The target is a glycine cleavage T-protein C-terminal barrel domain protein from Brevibacterium.

Target sequence: MSAVYGTGYRSSEIAHLGSPLREQRALADLKAVADLSSMSILTLTGPDSLTWLNSLTTQKLDVAQPGTSTETLVLSPTGHIEHWAYVYVADDCVWLLIDGDGKPLQEFLESMKFMMRVDIRDVSDEYTVVGSNGEVENLEPVIQWIDPWPNITPGGTSYVAVKDHPGSAFDFRLNVCRDREGLNIVGRDAWEALRIEAWRPAVADCDHKTLVGEIDVLRTGVHLAKGCYRGQEAVARVHNLGQVPRRLVFLHLDGSEHAVVSPGDPILGPARGAERQVGAVTSAAIHYELGPIALGLVKRTVDPEAELAVLSDDGNTRVSATQELIVGTQKETVTVQRNPQLRR

Starting minibinder: SPFRFNSKYYTEKELDQANEMFDLMYELLFGDNDYPYEELFDKNGDFTEKAKDLVKKHTGIDDEKLMRRFARKYYRHMNGQGSDDDDKLLR

The predicted pose of the binder on its target:
């Protein structure tokens, strides 16, 4: 079977090579790297780079040392996620990796530069990005971004304490390479399946109204005690309330229907005495060990113990779903329950 | 401390209405409308007339005493001044 490619911005990125489940295992076992060549790459050079980026975005970057791998977000003034960048701090420049089109972030940064001593360059055509789950043979990247997920970075938090967080089984890395020569490449779908298994939020899990507290990105992308940045008042107000309007959940889906679950599919649950749409799927995969799995955003009022369902195939198939809590219903509420079919 | 209602100080109807106002505040402040904070709350932490009109329009609630209790509690919590005693003190 020939390569299957992504759609839209990922149209030149391999989705899979005909064996998506086997590709996931190879990626998980450090025998392959995933094609992430649709990612954009910006560099910031100049002495003001870190202090300037720090003043615009959610992560504390002003004292970051060379070798730091972190992430940061640009928020609207009302606290909605507008841009998401993975950040690697090198000796002489700052690397920004963007999952998708980097042009909107570059245009925003240029509009906010004023007299700051920063040069912003799009270097996406000079490199390619591959994803790995650790060290892989023959992989010699120019820079290697190491995912801090699921650790809570300084200034971050989580609304639920998770004792054996599934992300702890992974060592995700974004590798900026000059080429892919000699690498065993697998498709993007393998990367997405492992990301979902790790409960790792991404830009794919956001809509135009997503707040940082809804998707657990407070762990690794937001410093709640730093100085001013765009949208900080909204972040502080929502955090002070200790609740979010929606919360990211992990879904283990019933495989007996053989349904294809897609982003945007309605999530159904009990509301006002009946089964109603209470959210939507944000990411979905068929996992090589767990079967069909997904991430979704559901209303804060959904009972974390409730059985849910997904309407797949344009609303024609009802798929039973068991939820696991990623974001707590209150910042002081801790309930750790594991699906017995998960390996941890 | 997290925003929550102590049922000791509310009737069942008042709790339902308070939760409706809480959900409405998310839609007004963080939804498609993005109302400026200052359009909904005055400097004393009370609802503005605009906020009261929006509450009445979208929920049907016209209990002025309940709206004042809710508004002051919400305002205090958003500003990091919330307390588990607020329901008793603001009643």
């Amino acid at each position: 079977m020939s390569a299957v490619y992504g759609t839209g911005y990922r149209s030149s990125e391999i989705a899979h090579l005909g064996s998506p489940l086997r590709e996931q295992r190879a990626l998980a076992d450090l025998k392959a790297v995933a094609d992430l060549s649709s990612m954009s790459i910006l560099t910031l050079t100049g002495p003001d780079s870190l202090t300037w980026l720090n003043s615009l975005t959610t992560q504390k970057l002003d004292v970051a040392q060379p070798g730091t791998s972190t992430e940061t977000l640009v928020l609207s003034p009302t606290g909605h996620i507008e841009h998401w960048a993975y950040v690697y701090v090198a000796d002489d420049c700052v690397w920004l990796l963007i999952d998708g089109d980097g042009k909107p972030l570059q245009e925003f940064l240029e509009s906010m530069k004023f007299m700051m001593r920063v040069d912003i360059r799009d270097v996406s055509d000079e490199y390619t990005v591959v994803g790995s789950n650790g060290e892989v043979e023959n992989l010699e990247p120019v820079i290697q971004w190491i995912d801090p997920w699921p650790n809570i970075t300084p200034g971050g938090t989580s609304y639920v304490a998770v004792k054996d967080h599934p992300g702890s089984a992974f060592d995700f890395r974004l590798n900026v390479c000059r080429d892919r020569e000699g690498l065993n490449i697998v498709g993007r779908d393998a990367w997405e399946a492992l990301r979902i298994e790790a409960w790792r939020p991404a830009v794919a899990d956001c809509d135009h109204k997503t707040l940082v507290g809804e998707i657990d990105v407070l762990r690794t992308g937001v410093h709640l005690a730093k100085g001013c940045y765009r949208g900080q008042e909204a972040v502080a107000r929502v955090h002070n309330l200790g609740q979010v309007p929606r919360r990211l959940v992990f879904l283990h889906l019933d495989g007996s229907e053989h349904a294809v679950v897609s982003p945007g599919d309605p999530i159904l649950g009990p509301a006002r005495g009946a089964e109603r749409q209470v959210g939507a799927v944000t990411s979905a995969a068929i996992h090589y060990e767990l079967g069909p799995i997904a991430l979704g955003l559901v209303k804060r009022t959904v009972d974390p113990e409730a059985e849910l369902a997904v309407l797949s195939d344009d609303g024609n198939t009802r798929v039973s779903a068991t939820q696991e809590l990623i974001v707590g219903t209150q910042k002081e509420t801790v309930t750790v329950q594991r699906n017995p079919q998960l390996r941890r | 401390s997290p925003f929550r209602f102590n049922s000791k100080y509310y009737t069942e109807k008042e709790l339902d209405q308070a939760n409706e106002m809480f959900d409405l505040m998310y839609e007004l402040l963080f939804g498609d409308n993005d109302y400026p904070y200052e359009e909904l709350f005055d400097k004393n932490g009370d609802f503005t007339e605009k906020a009261k009109d929006l509450v009445k329009k979208h929920t049907g609630i016209d209990d002025e005493k309940l709206m004042r209790r809710f508004a002051r509690k919400y305002y205090r919590h958003m500003n990091g001044q919330g307390s588990d005693d607020d329901d008793k003190l603001l009643r």

All structures and binding outcomes here are computed predictions, and none has been measured in an experiment.

The first variant is Y26F. Tyr26, in the binder's first helix, lies against the target's Leu241, Val244 and Pro245 and hydrogen bonds to the backbone of Gln243. The mutation is strongly favored by the calculation, and this variant becomes the current lead. Phe26 keeps the nonpolar contacts and gives up the hydrogen bond. Burying a hydroxyl means stripping water from it, and in this greasy patch the bond probably does not repay that cost.

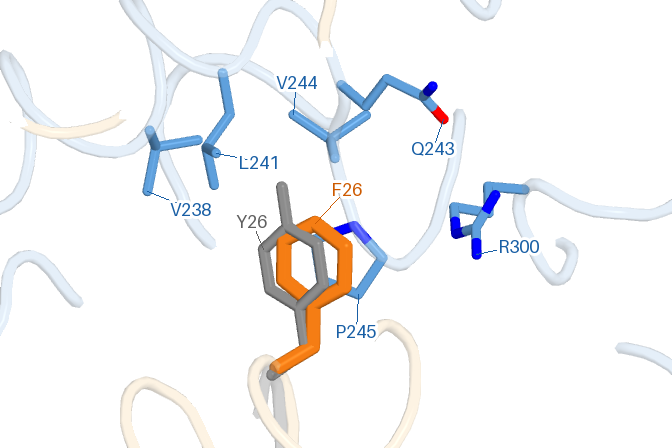
Y26F, with the old side chain in gray, the new one in orange, and target residues including Leu241, Gln243, Val244 and Pro245 in blue. Here and below, any dashes link polar atoms that lie close in one sampled model; the text follows the consensus of the predictions, so the two can differ.

D16E lengthens an acidic side chain in the same helix, where Asp16 has no stable contact with the target. The calculation has no real preference, so the current lead keeps Asp16. Glu16 finds no partner either, which probably explains why the extra methylene matters so little.

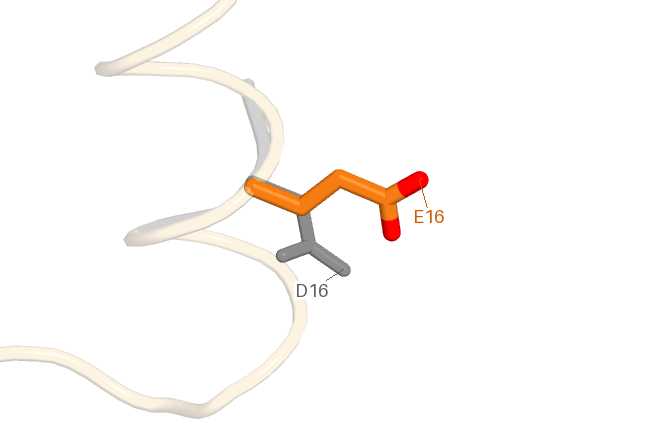
D16E, with no target residue near enough to be drawn.

F30V changes another residue of the first helix. Phe30 rests against the target's Leu211, Ala234 and Val238 and makes a backbone hydrogen bond to His80. This variant is strongly disfavored. Of those partners, Val30 retains only Leu211, and a new hydrogen bond from binder Asn19 to target Arg300 does not compensate. Valine is likely too short to cover the surface that the ring covers, and its branched beta carbon is also less suited to a helix.

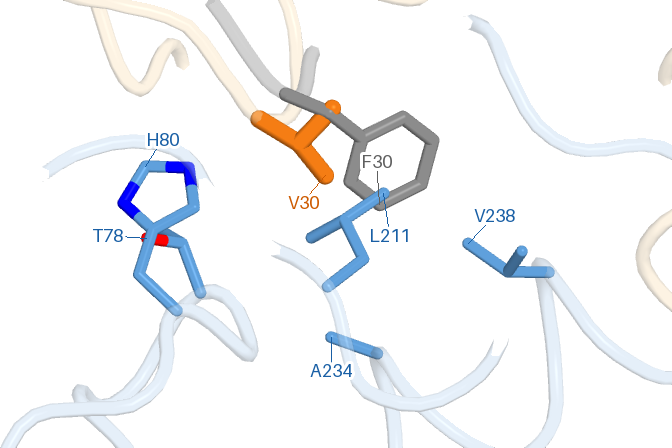
F30V beside the target's His80, Leu211, Ala234 and Val238.

F30I+Y37R replaces that same ring along with Tyr37, a binder loop residue that leans on target Arg237. The pair is disfavored by a wide margin. The binder shifts its pose, leaving Ile30 against the target's Arg237 and Val238 and Arg37 without a steady partner. The hydrogen bonds from binder Asp32 to target His208 and from binder Asp34 to target Thr78 disappear, though others form elsewhere. Loss of the ring could be responsible, as could placing a positive charge near the target's arginine.

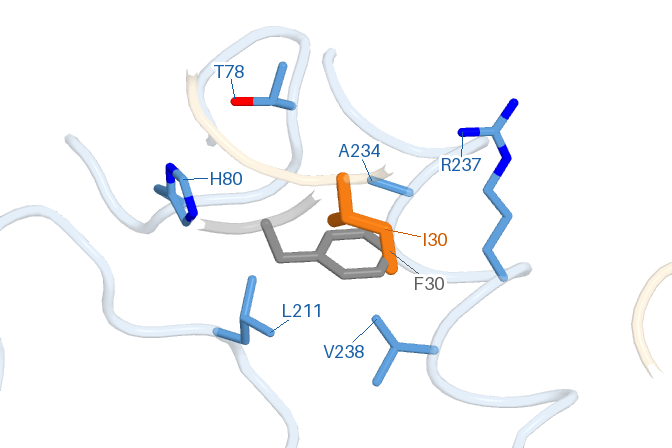
F30I, shown with target residues including Leu211, Ala234, Arg237 and Val238.

Y74L+N79Q alters the binder's third helix, where Tyr74 contacts target Leu241 and Asn79 only grazes target Asn240. The calculation disfavors this combination. Leu74 hardly reaches Leu241, while Gln79 remains as peripheral as the asparagine. Thinner packing around Leu241 is a plausible cause, although the two mutations are not tested separately.

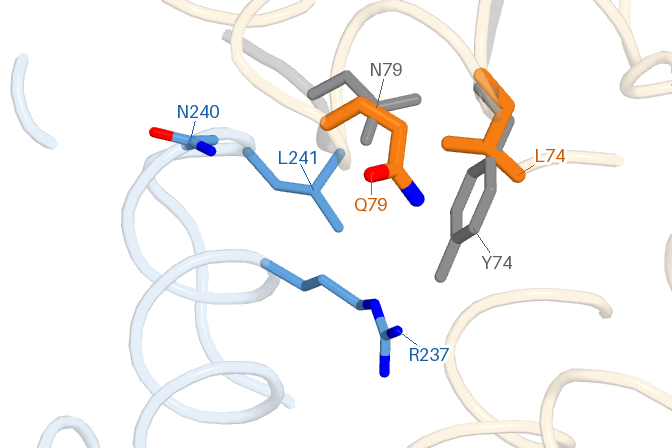
Y74L+N79Q near the target's Arg237, Asn240 and Leu241.

In D34P+L89E, the loop residue Asp34 starts out touching and hydrogen bonding to target Thr78, while Leu89, in the binder's fourth helix, has no lasting target contact. This variant is favored, and both mutations join Y26F in the current lead. Pro34 still sits against Thr78, without the hydrogen bond, and Glu89 stays out of the interface. Proline may stiffen the loop in a useful shape, and glutamate may suit a solvent-facing site better than leucine, but neither can be credited alone.

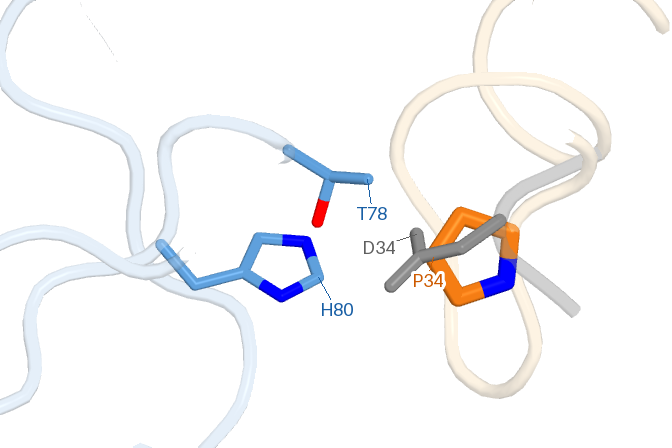
D34P next to the target's Thr78 and His80.

D16E+Y37V revisits the noncontacting Asp16 and replaces the tyrosine that lies against target Arg237. The calculation favors the pair, so both are carried into the current lead. Glu16 again makes no steady contact, Val37 keeps the contact with Arg237, and binder Phe26 loses touch with target Leu241. Since D16E alone is neutral in the earlier background, Y37V is the likelier contributor. The contacts do not show why it would help.

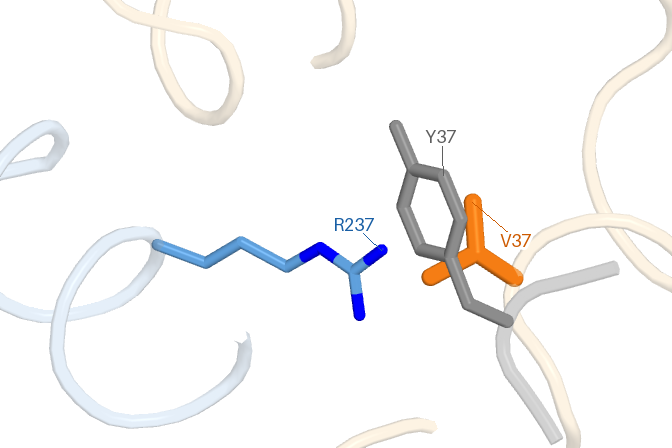
Y37V alongside the target's Arg237.

F26R puts a charged side chain in place of the ring that now rests on the target's Gln243, Val244 and Pro245. It is heavily disfavored by the calculation. The binder can no longer be placed on the target with confidence, so there are no new contacts to interpret. Presumably this largely nonpolar patch cannot make up for the water that a buried arginine would lose.

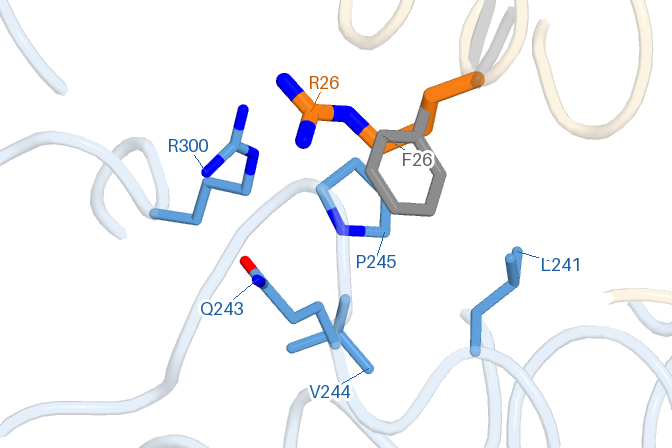
F26R, with the variant laid onto the earlier design's pose near the target's Gln243, Val244 and Pro245.

F3I+F30R changes two phenylalanines. Phe3, in the binder's N-terminal loop, touches target Leu241, pairs with it backbone to backbone, and makes a backbone hydrogen bond to target Gln243. Phe30 still covers the target's Leu211, Ala234 and Val238. Together the mutations are strongly disfavored. Ile3 preserves the interactions of Phe3, whereas Arg30 keeps Ala234, Val238 and the bond to target His80 but loses Leu211. A charge on that hydrophobic surface is the more obvious suspect, though a cost from Ile3 cannot be excluded.

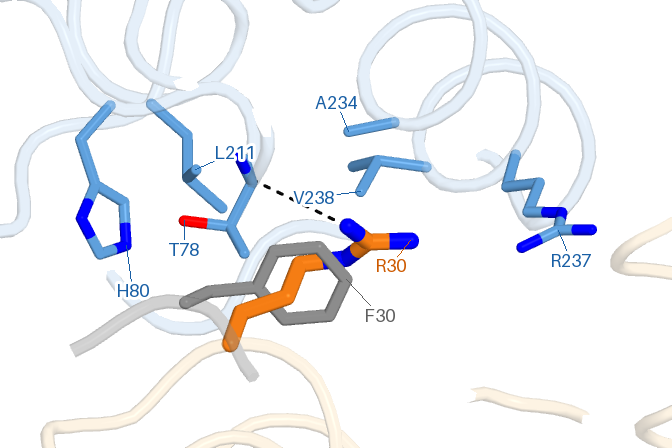
F30R among target residues including His80, Leu211, Ala234 and Val238.

F30Y+Y74L adds a hydroxyl to the Phe30 ring on that surface and removes the Tyr74 ring from target Leu241. The result is disfavored relative to the current lead. Tyr30 keeps all the partners of phenylalanine, and this time Leu74 does contact Leu241, so the contacts offer little explanation. Both variants containing Y74L lose ground, which casts suspicion on leucine without clearing the added hydroxyl.

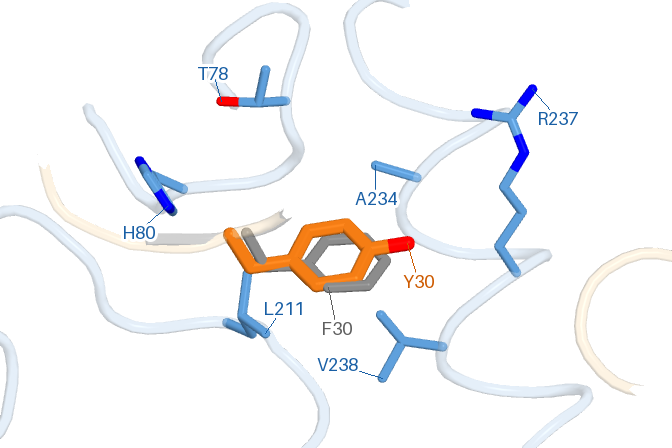
F30Y with the target's His80, Leu211, Ala234 and Val238 nearby.

D32K+Y74F reverses the charge of Asp32, which touches and hydrogen bonds to target His208, and takes the hydroxyl off Tyr74 beside target Leu241. The calculation strongly disfavors this variant. Phe74 still meets Leu241, but Lys32 leaves His208 and only brushes target His80. Among other rearrangements, binder Phe30 loses target Leu211 and binder Val37 loses target Arg237. Lysine cannot accept a hydrogen bond as aspartate does and may be repelled by the target's nearby Lys209, although Y74F could share the blame.

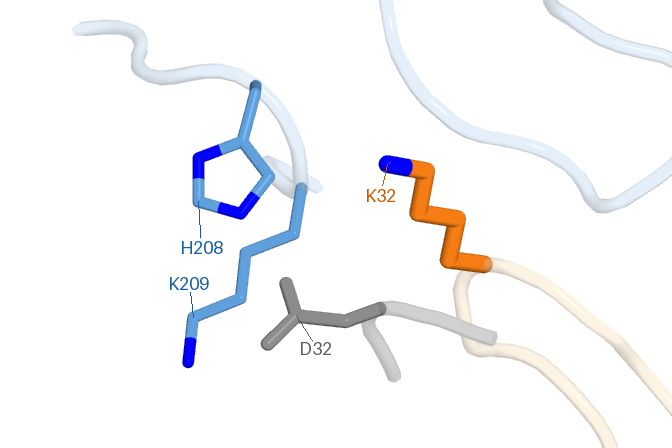
D32K beside the target's His208 and Lys209.

D32Y+G80N again replaces the aspartate bonded to target His208, this time with Gly80, a binder loop residue just within reach of target Asn240. This pair is also disfavored by a large margin. Tyr32 lies against His208 with no hydrogen bond, and Asn80 makes fuller contact with Asn240. Packing on the histidine may be a poor substitute for bonding to it, or the other loop may need the backbone freedom of glycine.

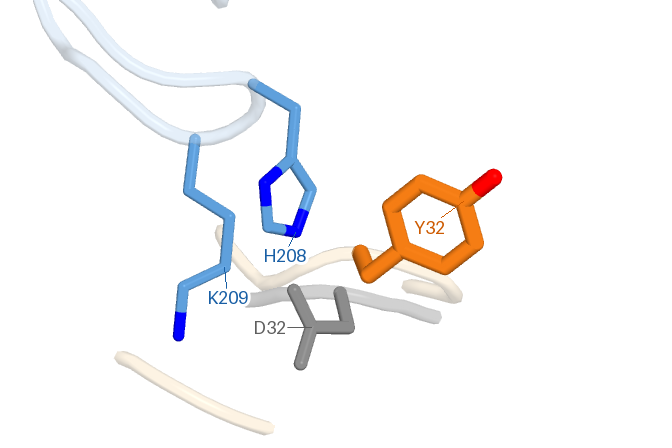
D32Y near the target's His208 and Lys209.

N19A+Y74M trims Asn19, a first-helix residue in slight contact with target Arg300, and swaps the ring on target Leu241 for a flexible chain. The combination is strongly disfavored by the calculation. Ala19 has no stable partner, and Met74 maintains contact with Leu241. The binder's central rings also change neighbors: Phe26 gains the target's Val238 and Leu241, while Phe30 trades target Leu211 for Arg237. Methionine may support the interface less well than a rigid ring, but its effect is entangled with that of Ala19.

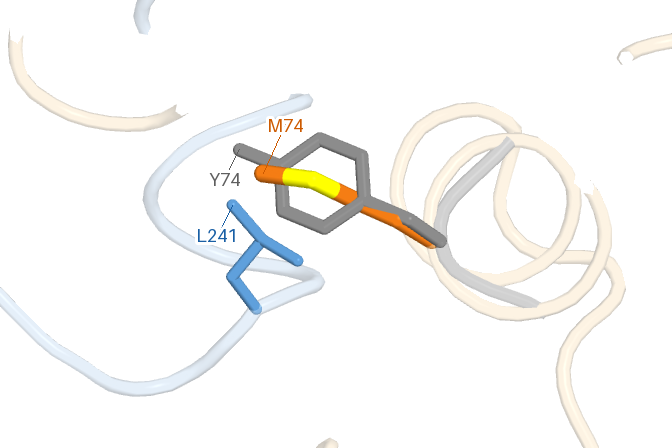
Y74M at the target's Leu241, with the old binder laid onto the new pose.

F22W+V37W enlarges two binder side chains, Phe22 in the first helix against the target's Gln243 and Arg300, and Val37 against its Arg237. The calculation heavily disfavors the change. Trp22 spreads onto the target's Leu241, Val244 and Pro245, and Trp37 stays on Arg237, but binder Phe26 loses Gln243 and Val244. One reading is that Trp22 crowds Phe26 out of its seat, though bulk at position 37 may also hurt. A side chain that touches more of the target does not guarantee better predicted binding.

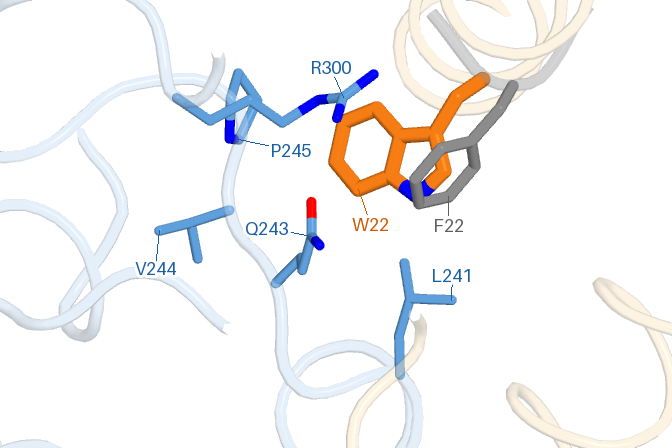
F22W with the target's Leu241, Gln243, Val244, Pro245 and Arg300.

F26I+H77I replaces the ring on the target's Gln243, Val244 and Pro245, along with His77, a third-helix residue that skims the target's Asn240 and Leu241. This variant is strongly disfavored. Ile77 settles against Leu241, but Ile26 loses Val244, and binder Asp32 sits less snugly on target His208. Position 26 may need the reach and flat shape of a ring as well as hydrophobicity, with the caveat that H77I is never tested alone.

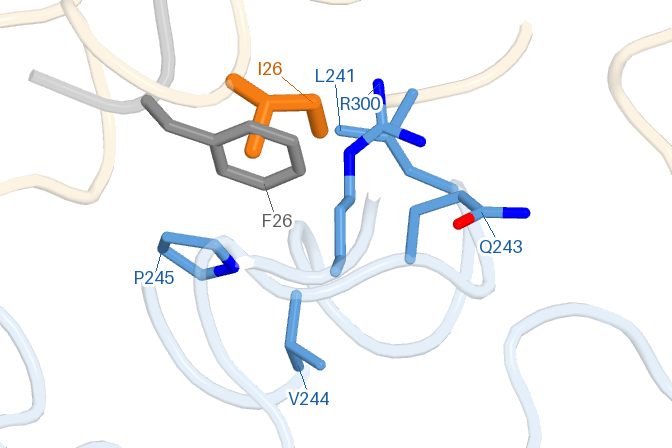
F26I near target residues including Gln243, Val244 and Pro245.

D53Y changes a residue in the binder's second helix that has no steady contact with the target. It is neither favored nor disfavored to any clear degree, and the current lead stands. Tyr53 also stays out of the interface, which is probably why such a large chemical change has so little effect.

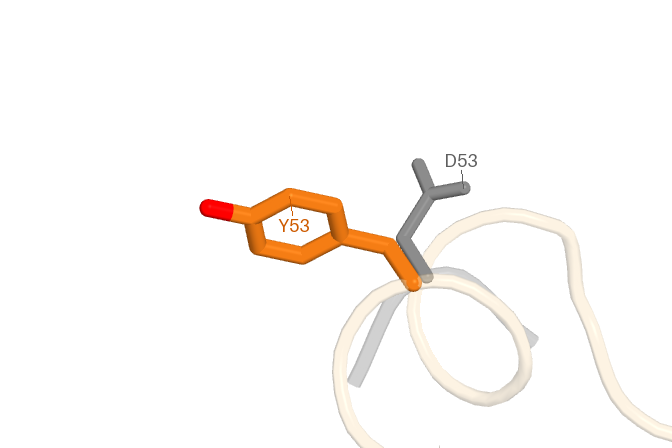
D53Y, with no target residue close enough to show.

The best design overall is Y26F+D34P+L89E+D16E+Y37V. The calculation strongly favors it over the starting binder, and its interface is predicted with confidence.

Final sequence: SPFRFNSKYYTEKELEQANEMFDLMFELLFGDNPYPVEELFDKNGDFTEKAKDLVKKHTGIDDEKLMRRFARKYYRHMNGQGSDDDDKELR

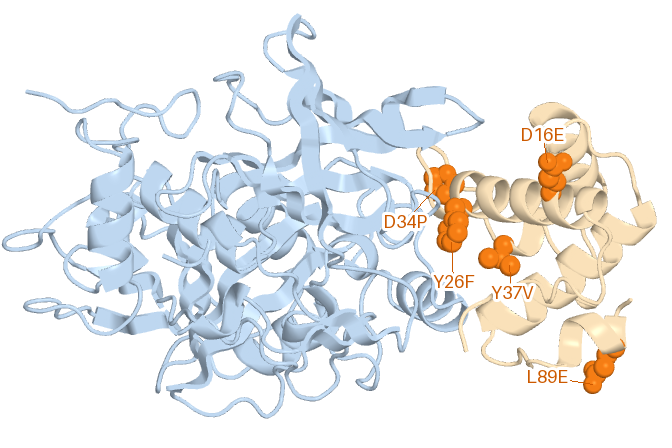
The whole final complex, with the target in pale blue, the binder in pale orange, and side chains that differ from the start as orange spheres.

For this target, the predictions favor a binder helix that presents phenylalanines at positions 26 and 30, the first on the target's Gln243, Val244 and Pro245 and the second on its Leu211, Ala234 and Val238. Single mutations argue against tyrosine or arginine at 26 and valine at 30, and every paired variant that replaces either ring is also disfavored. On the same helix, the best design uses Phe22 against the target's Gln243 and Arg300, with Asp23 and Glu27 forming salt bridges to target Arg300 and Lys209, respectively, though neither acid is varied.

Around that core, the favored binder surrounds target Leu241 with Phe3, Tyr74 and Met78, adds backbone hydrogen bonds to that stretch of the target, and offers Asp32 as a hydrogen bond partner for target His208. Its loop places the compact Pro34 and Val37 on the target's Thr78 and Arg237. On the less direct evidence of paired mutations, the predictions favor keeping tyrosine at 74 and avoiding lysine or tyrosine at 32, tryptophan at 22, and arginine or tryptophan at 37.